# Mutations at the interface of a minibinder and a cupin domain

## The starting design

The starting design is a 65-residue minibinder that rests two helices and the loop between them against a cupin domain-containing protein from Stappiaceae. All structures and binding changes described here are computed predictions, not measurements.

Target sequence, possibly one domain of the protein: MKSPALFLGMSLGLTAVFAATGAQAGKCPPEHVLTEPREVERVGTKWLTREITANVKLAGWRDMGDFMLRQRRLKLAPGGTVPTHSHADRPAIVFLAKGTVTEHNSFCAVPIAHHAGAPSEEFGVGFTHWWENTGSETATFISTDVVPFPADGTPYYGWERGVSPEAQYGQ

Starting binder sequence: MSGKDPTSPETVKVVVEGLKDMTPDGIVYKSDVDTSDPDDVRQIAAMKQYIKEHGIKLEFKDNDQ

Binder residues V15, L19, V28, V33, I44, M47 and F60 gather around target W47. On helix 1, M22 lies across target L48, T49, K75, L76, A77 and T138. In the connecting loop, D25 and Y29 meet target R161, while D32 and D34 form backbone hydrogen bonds with target W47 and T45. On helix 2, D40 and Q43 engage target K46.

Each step mutates the current lead, the best binder so far.

## Helix 1 and its flanking loops

Step 1 is M22Y, and the predicted grip on the target is looser than before. The tyrosine keeps methionine's contacts with target T49, K75, A77 and T138 but loses L48 and L76. A rigid ring may fit this surface less well than an aliphatic chain. The starting design stays.

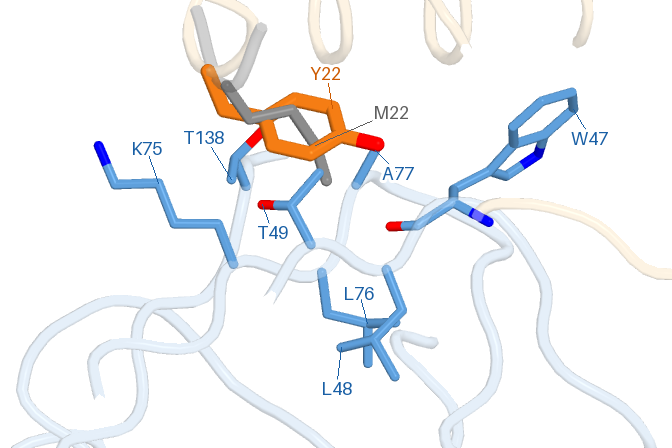
M22Y beside target T49, K75, A77 and T138, with the old side chain gray, the new one orange and target residues blue. Here and below, any dashes link polar atoms that lie close in one sampled model; the text goes by what most predictions agree on, which may be fewer bonds.

Step 2 combines L19E, P24L and V28I, and one would expect much weaker binding. Originally, L19 touches target W47 and A77, P24 touches W159, and V28 touches W47. The variant cannot be placed reliably and is dropped. A charge in the nonpolar cluster is a plausible cause, though not isolated here.

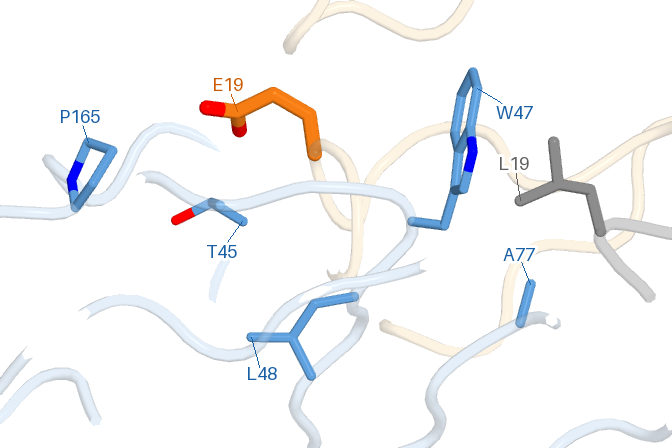
L19E, overlaid on the earlier pose, near target W47 and A77.

Under V15I, L19F and I27T, step 3, predicted binding is worse. I15 and F19 retain their predecessors' partners, while position 27 gives up a marginal contact with target R161. Binder D21 gains a salt bridge to target K98, but D25 loses its own to R161. No single mutation can be blamed, and none is kept.

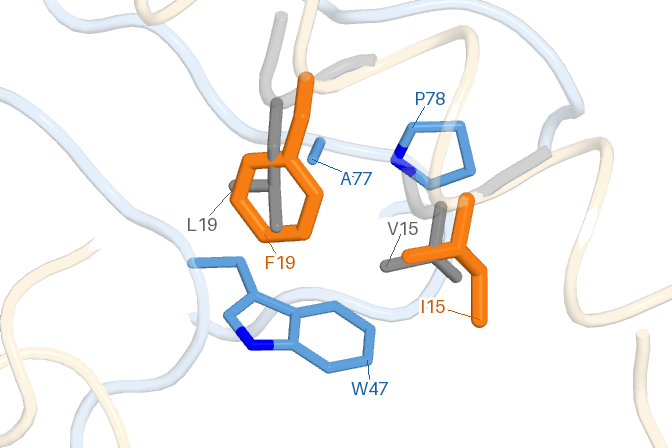
L19F and V15I with target W47, A77 and P78.

Step 4, S8D, likely leaves complex formation about unaffected. Neither serine nor aspartate contacts the target steadily, and new contacts elsewhere, with target K46 and G162, bring no evident benefit. S8 is retained.

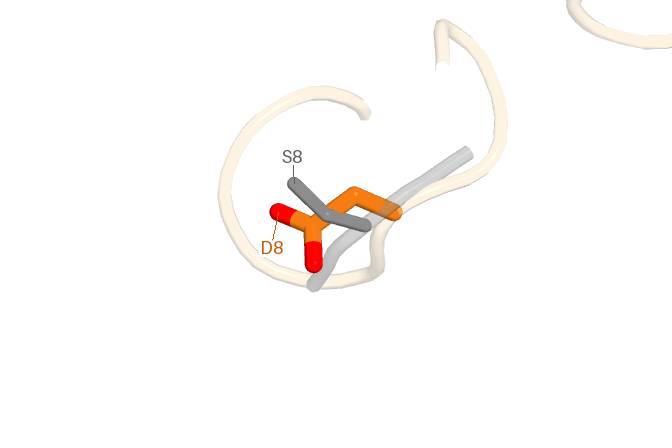
S8D, with no target residue close enough to draw.

In step 5, L19Q, the modelled interaction is greatly weakened. Leucine lies against target W47 and A77, whereas glutamine yields no dependable binding arrangement. This lone substitution suggests that the site needs a nonpolar side chain, and L19 stays.

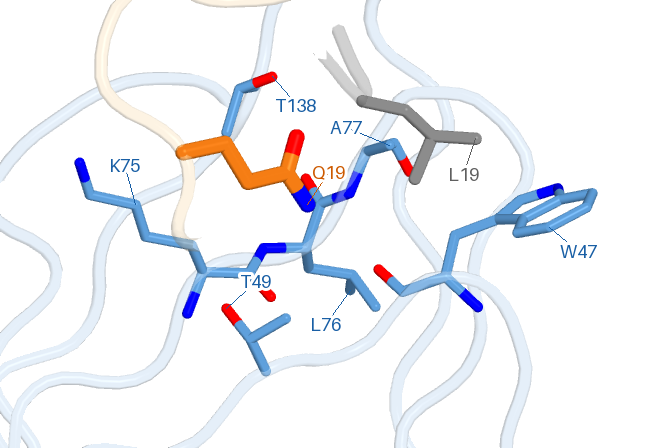
L19Q, superimposed on the earlier pose, near target W47 and A77.

Step 6 tests M22G, D34M and D64E, and the computed call is strongly unfavorable. The binder's position becomes uncertain. Beforehand, D34 bonds to target T45 through its backbone and D64 has no steady partner, so removing the broad M22 contact is the likeliest cause, though unproven. The set is discarded.

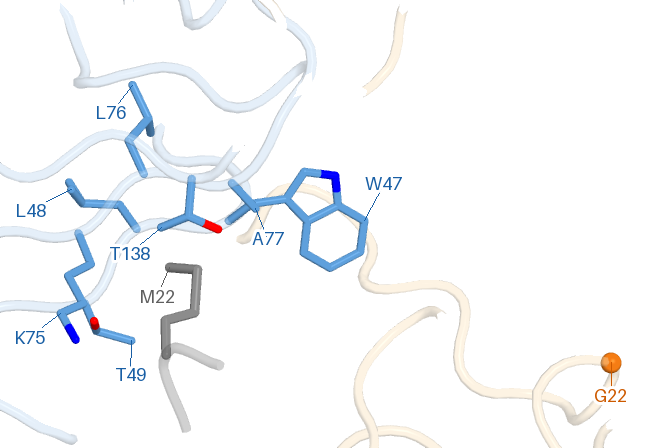
M22G, overlaid on the earlier pose, with target T49, K75, A77 and T138.

Step 7 is M22I, and the predicted grip is tighter than before. Isoleucine gives up target L48 and L76 but reaches W47 and adds a backbone hydrogen bond to T49. In the loop, binder I27 gains a backbone hydrogen bond to target R161, and Y29 now also touches G162. A compact, branched hydrophobe may seat both helix and loop better. This variant becomes the current lead.

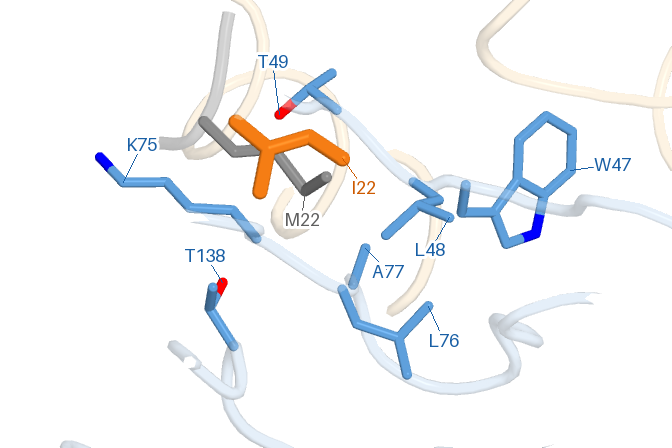
M22I among target W47, T49, K75, A77 and T138.

## The connecting loop and the adjoining helix

With Y29I and S31V, step 8, one would expect far weaker binding. In the current lead, Y29 rests against target R161 and G162, and S31 hydrogen-bonds to R50 and G162. In the variant, V31 meets target W47 instead, I29 only grazes it, and the bonds from binder D25 and I27 to R161 disappear. The loop seems to lose its seating, and neither mutation is kept.

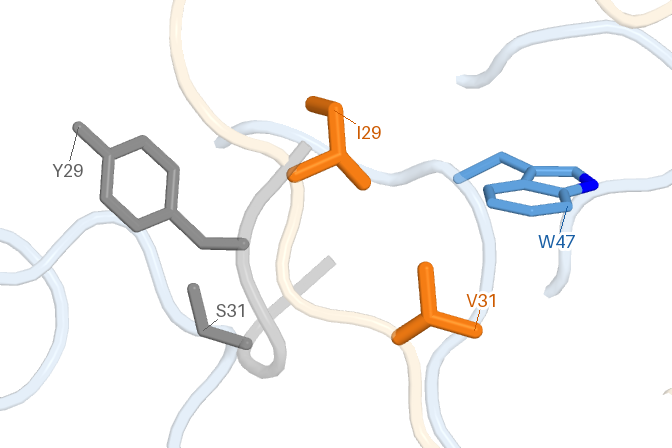
S31V and Y29I near target W47, with the old binder overlaid on the new pose.

Under I22T, step 9, predicted binding is much worse. Threonine holds on to target K75, A77 and T138 but loses W47 and T49, and the binder loop loses hydrogen bonds to R161 and R50. Both residues are β-branched, so isoleucine's advantage probably depends on nonpolar bulk as well as shape. I22 stays.

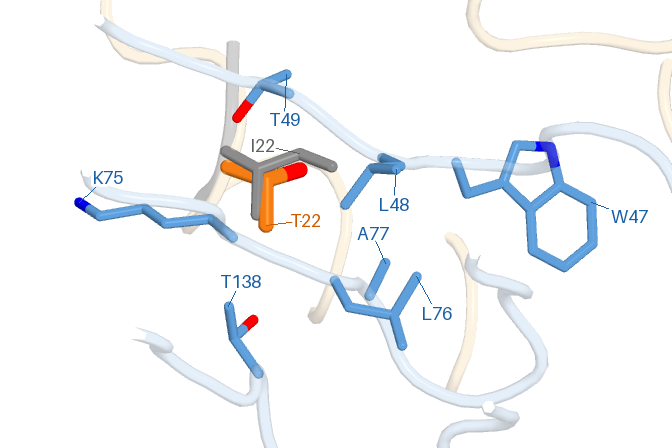
I22T with target W47, T49, K75, A77 and T138.

Step 10, G3D with G18A, likely favors complex formation. Position 3 has no steady contact either way. G18 only skims target A77, P78 and T138, whereas alanine settles against A77. Its methyl may fill a gap and stabilize the helix, although G3D could also contribute. The gain comes even though I22 loses its W47 contact and its hydrogen bond to T49. Both mutations enter the current lead.

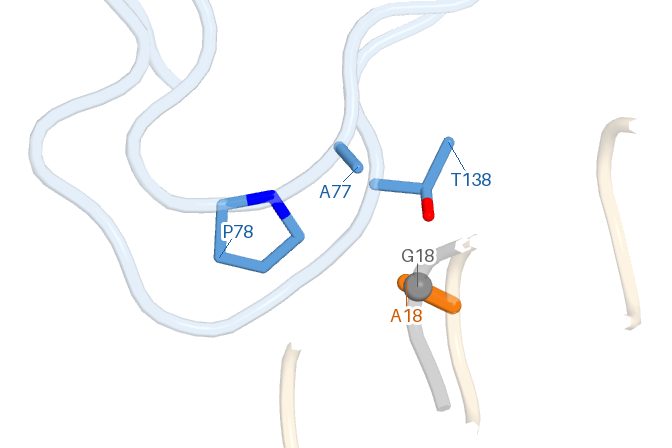
G18A facing target A77, P78 and T138.

In step 11, Y29F, the modelled interaction is sharply weakened. The ring leaves target R161 and G162 and merely brushes W47, while binder D25, I27 and S31 lose bonds to R161 or R50. Only a hydroxyl is removed, so it may help organize the loop, but the contacts reveal no specific partner for it. Y29 is retained.

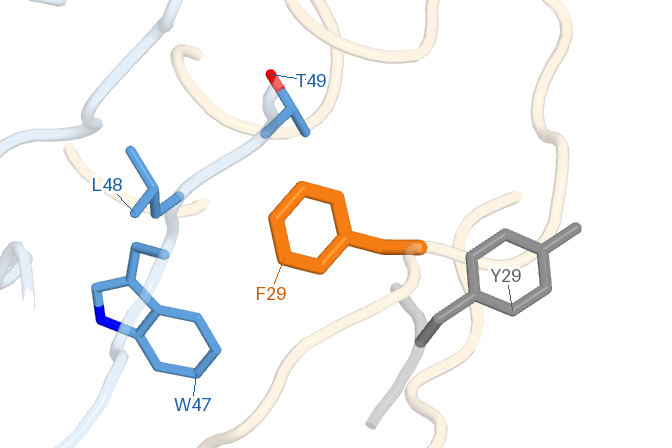
Y29F near target W47, L48 and T49, with the old binder overlaid on the new pose.

Step 12 tests V15W, P24W and D34L, and the computed call is strongly unfavorable. In the current lead, V15 touches target W47, P24 grazes R161, and D34 bonds to the T45 backbone. No trustworthy complex emerges for the variant, which is set aside. Crowding by tryptophan at position 15 is one possible reason.

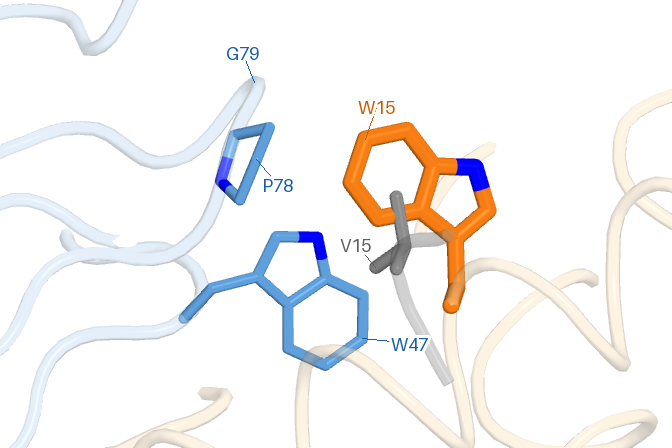
V15W beside target W47, P78 and G79.

## Both helices and the loop around target K46 and W47

Step 13 brings V14I, D40N and A45E, and the predicted grip is tighter. I14 keeps valine's contact with target P78, N40 replaces the salt bridge to K46 with a hydrogen bond, and position 45 still has no steady partner. Binder Q43 newly touches target W47. These modest changes do not clearly explain the gain or single out a mutation. All three join the current lead.

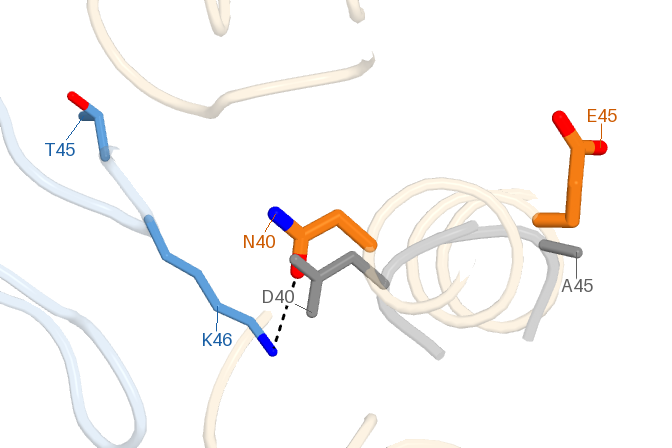
D40N and A45E with target T45 and K46.

With V15L, K30Y and F60M, step 14, one would expect much weaker binding. Positions 15 and 60 still touch target W47, and position 30 moves there from S164. Meanwhile, binder D25, I27 and Y29 all release target R161. Extra contact with W47 apparently cannot compensate, and the set is rejected.

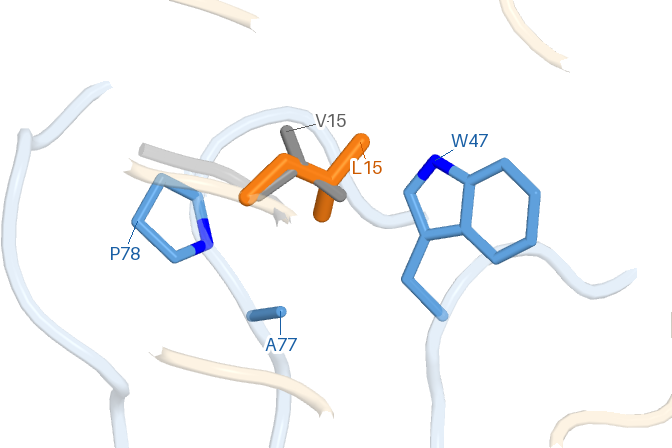
V15L with target W47, A77 and P78.

Under M1F, V15P and K30R, step 15, predicted binding is far worse. The original residues touch target P78, W47 and S164, respectively, but the variant has no reliable placement and is dropped. Proline may disrupt helix 1, although its effect cannot be separated from the others.

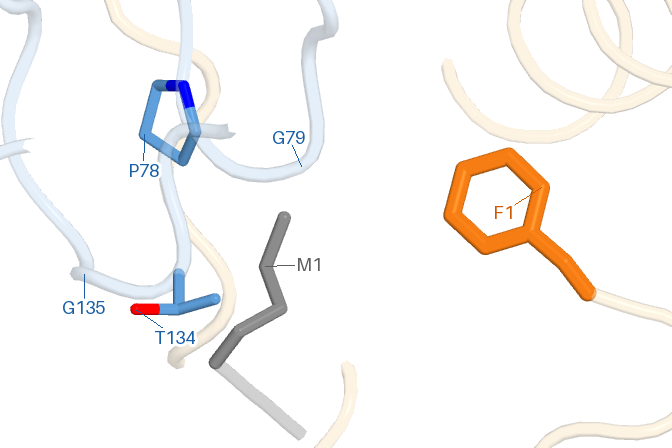
M1F, overlaid on the earlier pose, near target P78, G79, T134 and G135.

Step 16, combining L19N, S31T and N40G, likely disfavors complex formation strongly. The mutated residues previously engage target W47 (L19), R50 and G162 (S31), and K46 (N40), and the new arrangement is unresolved. A polar residue at position 19 could suffice, by analogy with L19Q. The current lead stands.

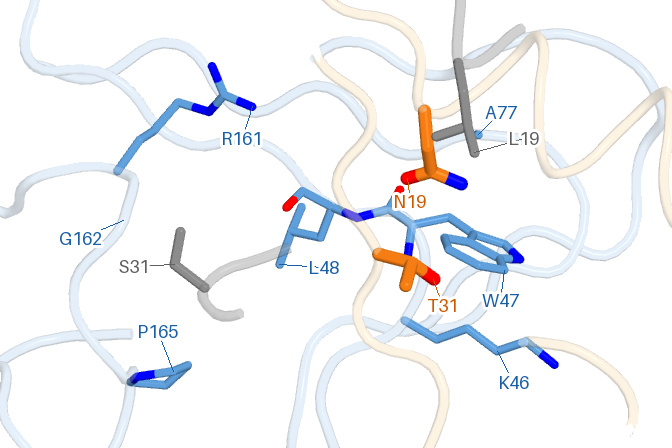
S31T and L19N, superimposed on the earlier pose, near target W47, A77, R161 and G162.

In step 17, K30M, the modelled interaction is weakened. Methionine loses lysine's contact with target S164 and finds no steady replacement. Binder S31 and D32 also lose hydrogen bonds to target G162 and W47, suggesting that lysine helps keep the loop in register. K30 stays.

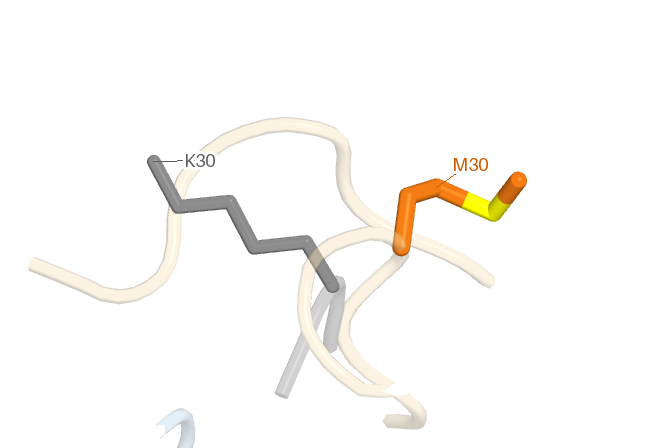
K30M, with the old binder overlaid on the new pose and no target residue close enough to draw.

## The whole interface

The best design is that of step 13, carrying G3D, V14I, G18A, M22I, D40N and A45E. It is predicted to bind far better than the start, and its interface is modelled with confidence.

Final binder sequence: MSDKDPTSPETVKIVVEALKDITPDGIVYKSDVDTSDPDNVRQIEAMKQYIKEHGIKLEFKDNDQ

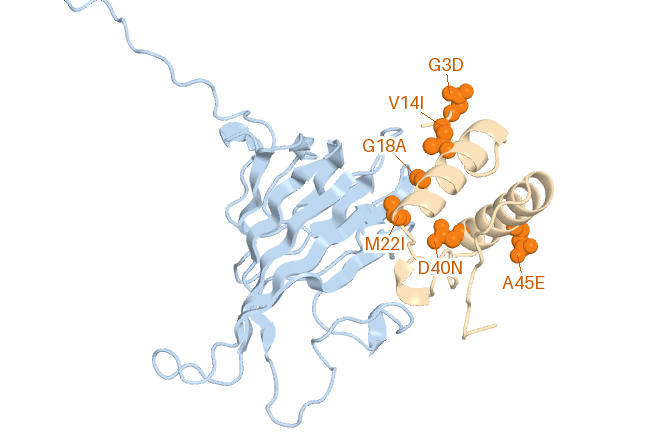
The final complex, with the target pale blue, the binder pale orange and side chains that differ from the start as orange spheres.

The predictions favor a nonpolar enclosure for target W47, built from binder V15, L19, V33, I44, M47 and F60. Along helix 1, they favor isoleucine at position 22 against target T49 and K75. I14 and A18 near target P78, and N40 hydrogen-bonded to K46, also fit, although each is supported only in combination with other mutations.

In the loop, the favored pattern is acidic D25 and D32 paired with target R161, tyrosine at position 29, lysine at 30, and serine at 31 bonded to target G162. Backbone hydrogen bonds from binder I27, S31, D32 and D34 complete the attachment.

The predictions argue against polar residues at position 19, tyrosine or threonine at 22, loss of the Y29 hydroxyl, and methionine at 30. Glycine at 22 and larger residues or proline at 15 are also suspect, on the evidence of combined mutations only. Every variant seen to lose the salt bridge from D25 to target R161 fares worse, so contact with W47 is best pursued without disturbing the loop.